# Substitutions in a nanobody against a DUF4920 protein

The starting design is a nanobody (VHH) that sits against a DUF4920 domain-containing protein from a Bacteroidota bacterium, using all three CDR loops and part of its framework.

Target: MKKILILFAALAAFTACEKKLPSTGTFGDQSVTADAATPIAEFMATATEAEKTGKVTGTITKVCQSKGCWFNLDLGSDKYVRIITKDHSFSIPKDASGKTAIAQGVLRTKTTDVERLKHLAEDEGKSKEDIAKITEPKVEYEFEATGVIIK

Starting design: QVQLVESGGGLVQAGGSLRLSCAASGLTSSIVIMGWFRQAPGKEREFVAAITSDGTAYYADSVKGRFTISRDNSKNTQYLQMNSLKPEDTAVYYCAAISIEVTPPPSLPIYWGQGTQVTVSS

Computed backbone of the complex, before any changes:
């Protein structure tokens, strides 16, 4: 009986290594808790230009099917926010769409200056006419998570 | 790809009212959040109010019950109704929008208006 249970546990561990991650649990920083999370839309709407550290919650609409290093939280009306794992240091289960996420992290602004934007457009093969239209820097939000609970 | 133009600022007596407008143009269907921030002389820019594309509104504690944010989808315009104005509300008010660009890589660009002065005299 105990030898059979040990064998089943070893086989389960072996098969778990060959299967998808569970679609719920805690990923990344294991100390993250579910309490005091702010809806992602409210968190973003109240952010200043400075960094904002906090804990957000929302419904997952999509997960990166390559390495599981990002996921989207629903904002309604087919809109979303992309959440990126810090330094790609952990993965999210690829089958977590439709579940609730709680993410601890930092919302930052990222500014790309005109010179850099023009360089990227040249690398993408944009026309000289399209490149000449790039006259303003691009400022955008990015949320980088250190720990994620998926329910 | 989104441009924002504020209007409606001015001088008003304490206890009075003003309505600010922010007209959006360009790829307005990409906007996920619109809102207002303000900056008084010598202070950092602070959040005032915001409205999501589904119509949910958020307010700073200092303006709750006095300010109302709304939107007119037919004109791509949002409004900030400011009632019971106080001298502490004196600031430059900025319209802001957060958009989503779904072309890979997806991004969340932030757009700002030029600002409109609100002055509340005692």

Numbering is sequential along each chain. Binder I33, F37, F47, A50 and Y58 cover the target's A41–T46 helix and the loop after it. CDR3 lies along the target's strands, with L108 and I110 pairing backbone to backbone with target Y141 and V139, respectively. Binder R45 and E101 form salt bridges to target E49 and K138.

All structures and outcomes here are computed predictions, plausible but not checked by measurement.

## Round 1: P to M at position 105

Problem: What does changing this CDR3 proline to methionine do?

Solution: Predicted affinity decreases. Binder P105 has no steady target contact, yet with methionine the nanobody cannot be placed reliably. Proline restricts the backbone, so it may help shape the loop. The starting design remains the baseline, the best design so far.

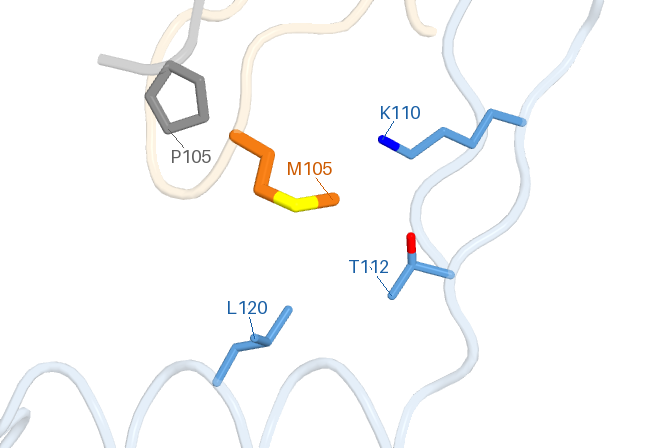
P to M at position 105, overlaid on the earlier pose, with the old side chain gray, the new orange, and target K110, T112 and L120 blue. Each close-up shows one of several predicted models, with close polar atoms joined by dashes; the description keeps to bonds found in a majority of the models.

## Round 2: Y to F at position 58, P to R at position 109

Problem: How does removing a CDR2 hydroxyl while adding a CDR3 arginine fare?

Solution: Computed binding goes up, and this becomes the baseline. Binder Y58 touched target E42, whereas F58 also reaches the nonpolar P39 and A41. Binder R109 rests against target K138, which proline only grazed. The pose shifts too: binder P106 now pairs with target Y141, and binder L108 with target V139. Neither substitution can be credited alone.

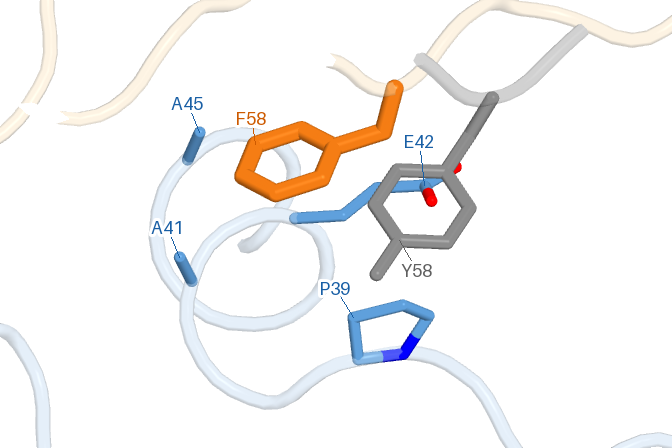
Y to F at position 58, with target P39, A41, E42 and A45.

## Round 3: E to S at position 101

Problem: What follows when this CDR3 glutamate becomes a small, neutral serine?

Solution: The substitution is expected to hurt and is dropped. In the shifted pose, binder E101 only brushes target Y141, and serine holds no contact. Neighbouring binder I100 loses target L75, suggesting an indirect effect through the loop.

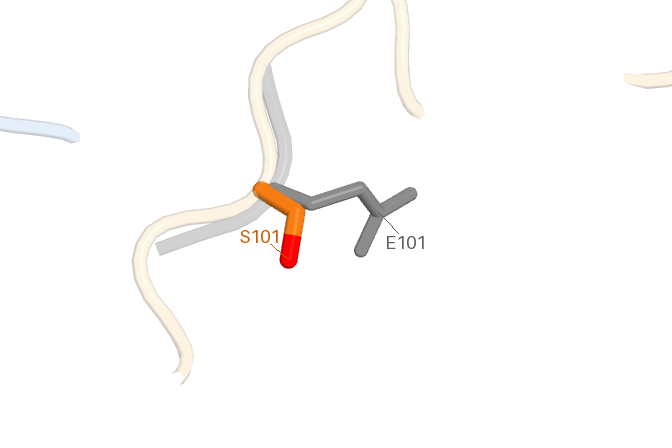
E to S at position 101, with no target residue close enough to draw.

## Round 4: S to I at position 29, P to K at position 106, L to V at position 108

Problem: How do these substitutions in CDR1 and CDR3 act together?

Solution: Predicted affinity is far lower, so the baseline stays. Binder S29 was marginal, but P106 and L108 made backbone hydrogen bonds to target Y141 and V139. The variant has no dependable pose. Losing proline's rigidity and leucine's reach may disrupt that pairing, though the effects cannot be separated.

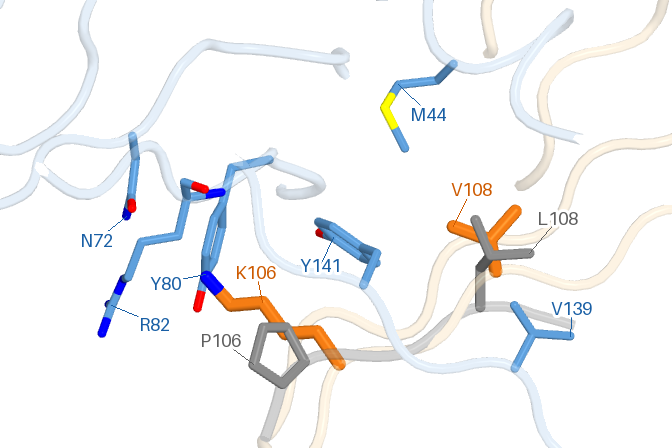
L to V at position 108 and P to K at position 106, with target M44, Y80, V139 and Y141.

## Round 5: I to E at position 100, R to K at position 109

Problem: What if CDR3 gains an acid and trades one basic residue for another?

Solution: Computed binding goes down sharply, and neither is kept. Binder I100 lay against target L75, and binder R109 against target K138; now no placement is convincing. A charge beside leucine is a plausible cost, but the lysine may contribute.

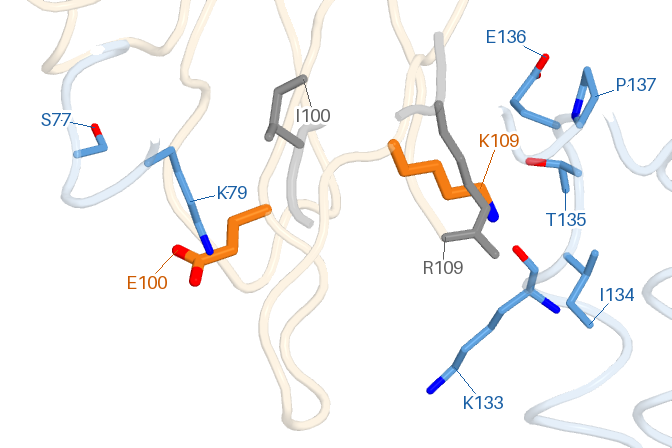
I to E at position 100 and R to K at position 109, overlaid on the earlier pose, with target S77, K79 and K133–P137.

## Round 6: T to P at position 52, F to K at position 58

Problem: What do proline and lysine do in CDR2?

Solution: The pair is expected to hurt greatly and is discarded. Binder T52 skimmed target A41, while F58 covered target P39, A41 and E42. The variant's pose is uncertain. Lysine lacks the flat ring, and proline may distort the backbone; either could be responsible.

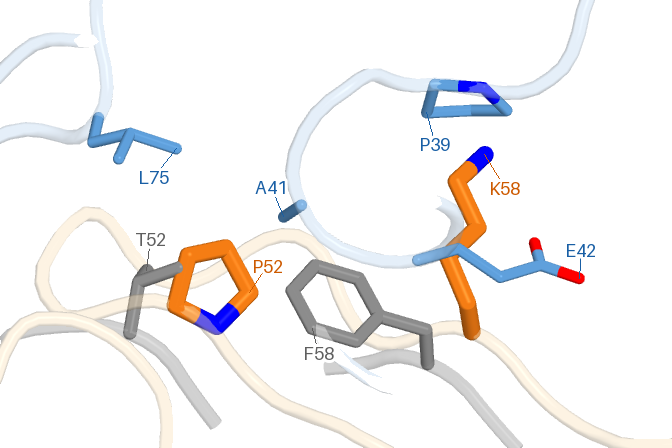
F to K at position 58 and T to P at position 52, with target P39, A41, E42 and L75.

## Round 7: V to L at position 102, S to A at position 107

Problem: How does a slightly more hydrophobic CDR3 compare?

Solution: Predicted affinity is lower, leaving the baseline in place. Binder position 102 still meets target K79 and Y80, and position 107 still meets target K138 and E140. Binder I100 even gains target K79. These contacts do not explain the loss.

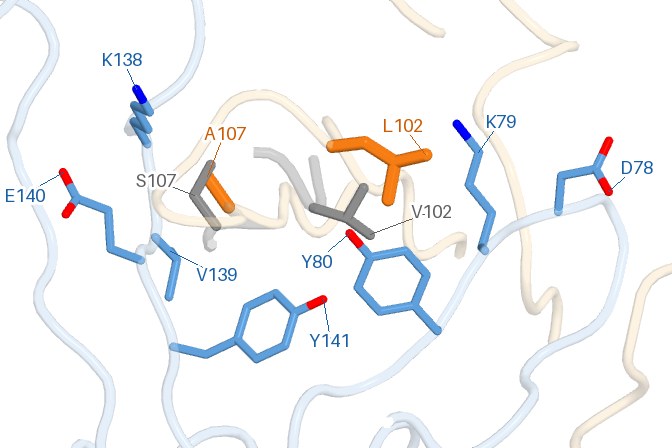
S to A at position 107 and V to L at position 102, with target K79, Y80, K138 and E140.

## Round 8: Y to R at position 59, S to L at position 107, L to F at position 108

Problem: What comes of a CDR2 arginine plus bulkier CDR3 side chains?

Solution: Computed binding goes down, and none carries forward. Binder R59 loses tyrosine's faint touch on target E42, L107 keeps serine's partners, and F108 adds target M44. Meanwhile binder I100 and R109 lose target L75 and K138, so the bulk may displace other parts of the loop.

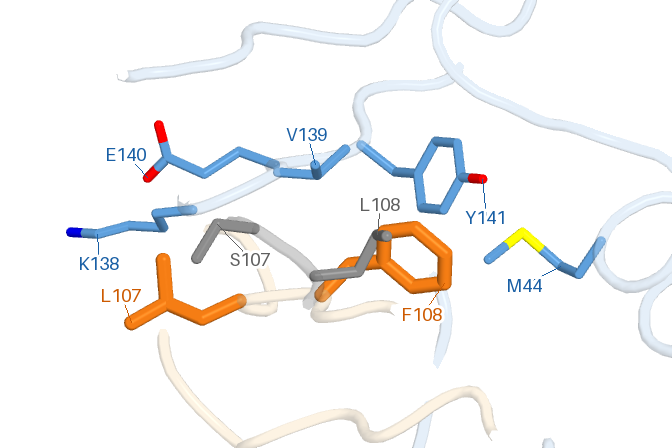
L to F at position 108 and S to L at position 107, with target M44 and K138–Y141.

## Round 9: L to F at position 108

Problem: What does this CDR3 phenylalanine do alone?

Solution: Predicted affinity decreases, so leucine stays. Binder F108 keeps target V139 and Y141 and adds M44, but binder I100 again leaves target L75. In this baseline, fitting the ring may cost more than it returns.

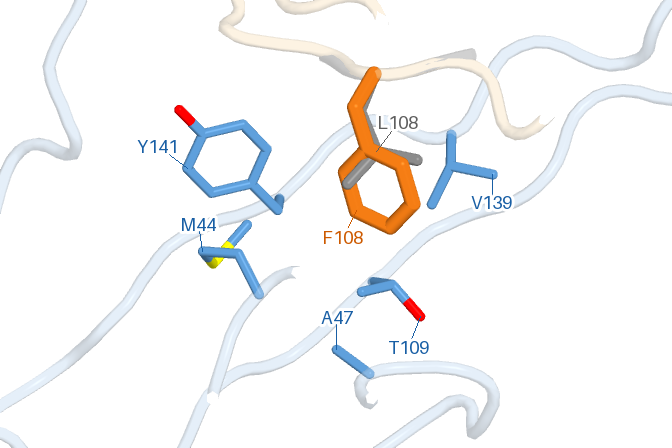
L to F at position 108, with target M44, A47, V139 and Y141.

## Round 10: I to R at position 110

Problem: How does arginine compare with isoleucine near the end of CDR3?

Solution: Predicted affinity increases, giving a new baseline. Binder I110 scarcely reached target A45 and E136, whereas R110 hydrogen-bonds to the backbone of target M44 and A47. Carbonyls at a helix's end are often free to accept hydrogen bonds, which probably suits a long, positive donor.

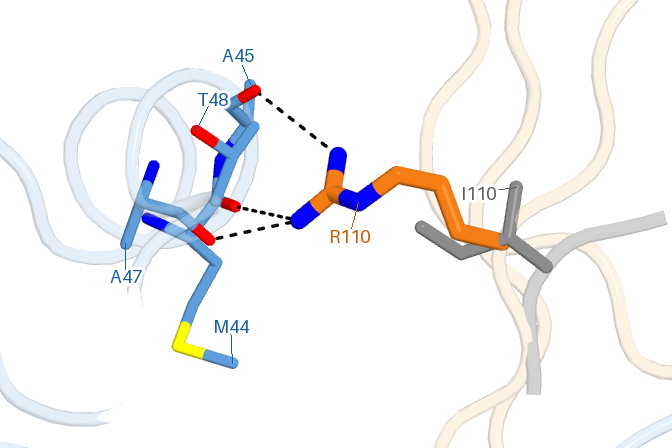
I to R at position 110, with target M44, A45, A47 and T48.

## Round 11: Y to N at position 59

Problem: What happens when this CDR2 tyrosine becomes asparagine?

Solution: Computed binding is about the same, and tyrosine is retained. Both residues only graze target E42, so this binder position seems to contribute little.

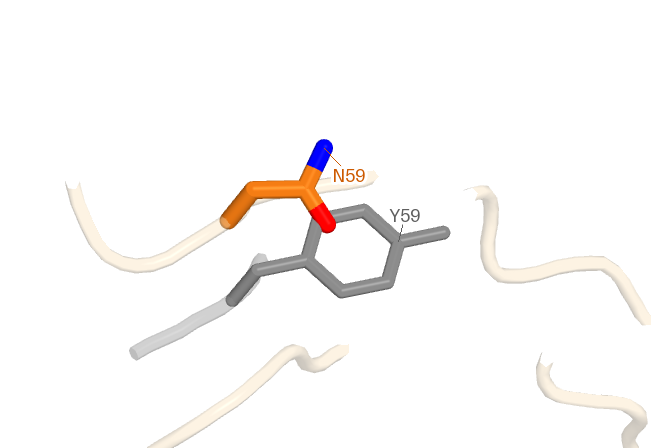
Y to N at position 59, with no target residue close enough to draw.

## Round 12: S to D at position 29, P to I at position 104

Problem: What do an acid in CDR1 and an isoleucine in CDR3 change?

Solution: Predicted affinity is essentially unchanged, and the baseline stands. Binder S29 and P104 lightly touched target K79 and Y80, and their replacements make no lasting contact. Gains and losses elsewhere appear to balance.

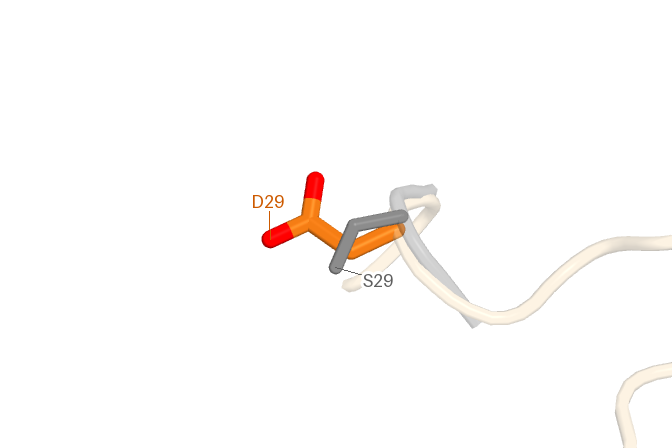
S to D at position 29, with no target residue close enough to draw.

## Round 13: F to R at position 58

Problem: How does arginine fare in place of this CDR2 phenylalanine?

Solution: Predicted affinity decreases steeply, so the substitution is dropped. Binder R58 keeps target E42 but loses P39 and A41. An opposite charge near glutamate apparently cannot replace a ring lying on those nonpolar residues.

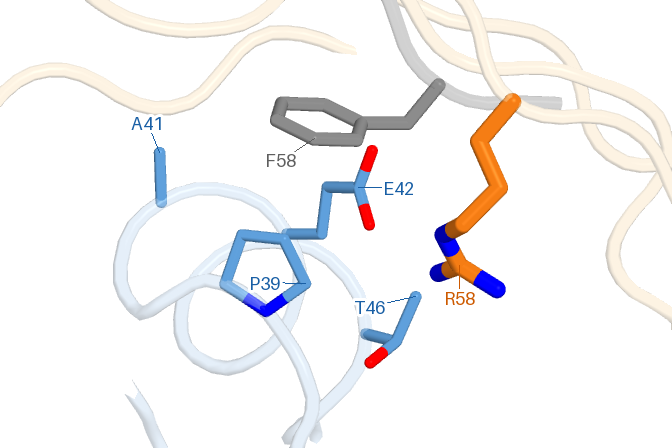
F to R at position 58, with target P39, A41, E42 and T46.

## Round 14: L to F at position 108

Problem: What does this CDR3 substitution do in the baseline carrying R110?

Solution: It is expected to help here, and joins the baseline. Binder F108 retains leucine's contacts with target V139 and Y141, including the backbone bond, and adds M44 and A47. Only R110 distinguishes this variant from that of round 9. The arginine binds the backbone of those same added residues and may position the loop to accommodate the ring.

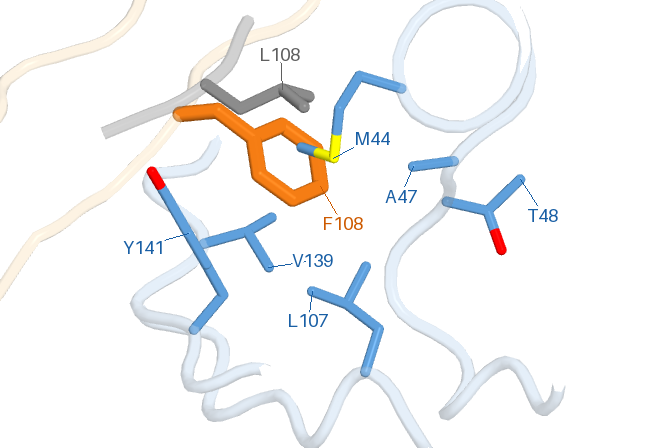
L to F at position 108, with target M44, A47, T48, V139 and Y141.

## Round 15: P to M at position 105

Problem: How does this CDR3 methionine fare in the current baseline?

Solution: Computed binding goes down, and proline stays. Both side chains lie against target E140, so that contact offers no explanation. As in round 1, proline's rigidity may be what matters.

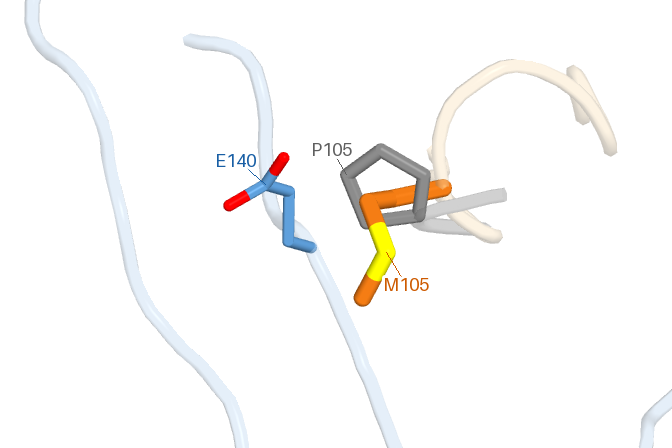
P to M at position 105, with target E140.

## Round 16: E to S at position 101, P to F at position 104

Problem: What results from pairing serine and phenylalanine in CDR3?

Solution: Predicted affinity is lower, and both are set aside. Neither position holds the target before or after. However, binder I33 loses target M44 and A45, and binder P105 loses target E140. An indirect effect would fit round 3, though F104 may share the cost.

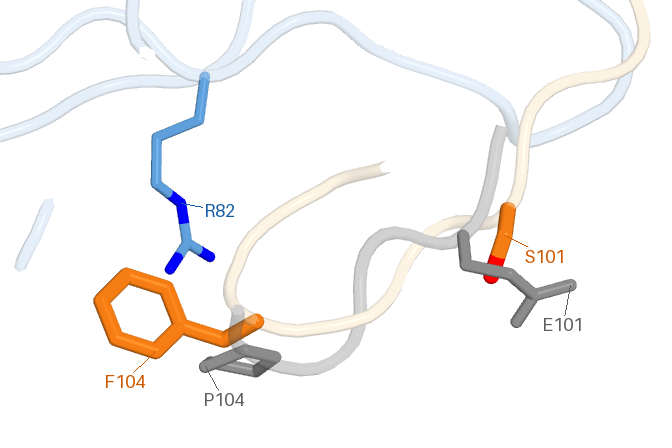
P to F at position 104 and E to S at position 101, with target R82.

## Round 17: F to W at position 58

Problem: What does a larger aromatic do at this CDR2 site?

Solution: It is expected to hurt severely and is not kept. Binder W58 touches target A41 and E42 but misses P39, while binder I33 and F47 lose contacts with the target helix. The double ring may be too large to let its neighbours settle.

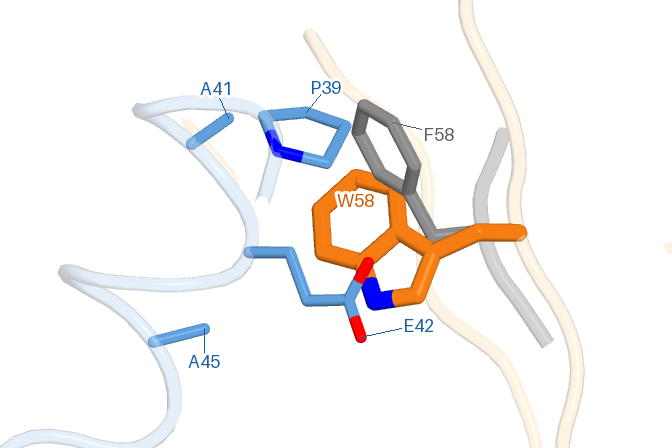
F to W at position 58, with target P39, A41, E42 and A45.

## Round 18: S to D at position 53, F to Y at position 58, I to T at position 98

Problem: How do these more polar residues in CDR2 and CDR3 fare together?

Solution: Predicted affinity is higher, and all are kept. Binder D53 hydrogen-bonds to target S77, as serine did. Binder Y58 covers target P39, A41 and E42, like phenylalanine, and binder T98 only brushes target A45, where isoleucine made firm contact. The contacts neither explain the gain nor single out a substitution.

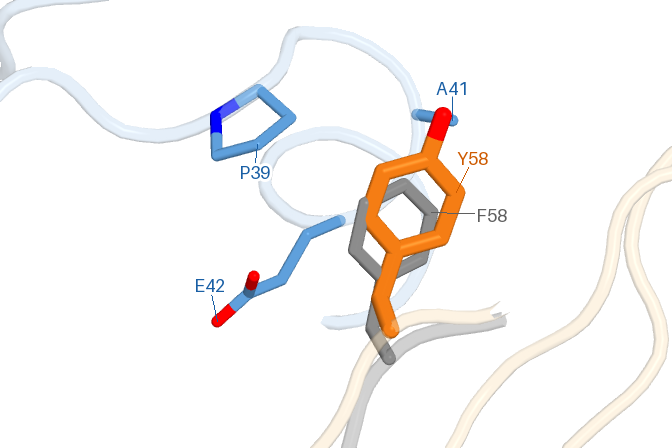
F to Y at position 58, with target P39, A41 and E42.

## The final design and what the target wants

The round 18 design is the best overall, with predicted affinity far higher than at the start. Its new residues are D53, T98, F108, R109 and R110, with position 58 back at tyrosine.

Final design: QVQLVESGGGLVQAGGSLRLSCAASGLTSSIVIMGWFRQAPGKEREFVAAITDDGTAYYADSVKGRFTISRDNSKNTQYLQMNSLKPEDTAVYYCAATSIEVTPPPSFRRYWGQGTQVTVSS

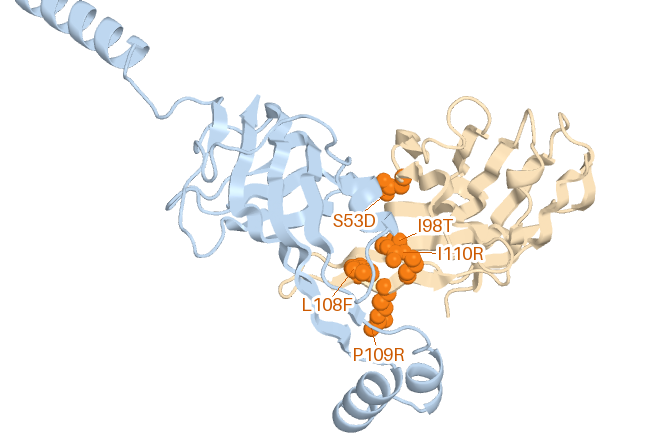
The final complex, with the target pale blue, the binder pale orange, and side chains that differ from the start as orange spheres.

The predictions favor a CDR3 that bridges the target's K138–Y141 strand and the end of its A41–T46 helix. Binder P106 and F108 pair with the strand's backbone, while R110 donates hydrogen bonds to the backbone of target M44, A45 and A47. Binder position 108 suits a large hydrophobic residue, with phenylalanine preferred over leucine only once R110 is present.

At binder position 58, they favor a single aromatic ring, phenylalanine or tyrosine, over target P39, A41 and E42. Hydrophobic binder I100 and V102 cover target L75, K79 and Y80. Binder positions 29, 59 and 104 tolerate at least some change.

The predictions disfavor arginine or tryptophan at binder position 58, methionine at 105 and serine at 101, even though the last lies mostly clear of the target. Lysine at 58 or 106, glutamate at 100 and valine at 108 also warrant caution, although each appears only alongside other substitutions.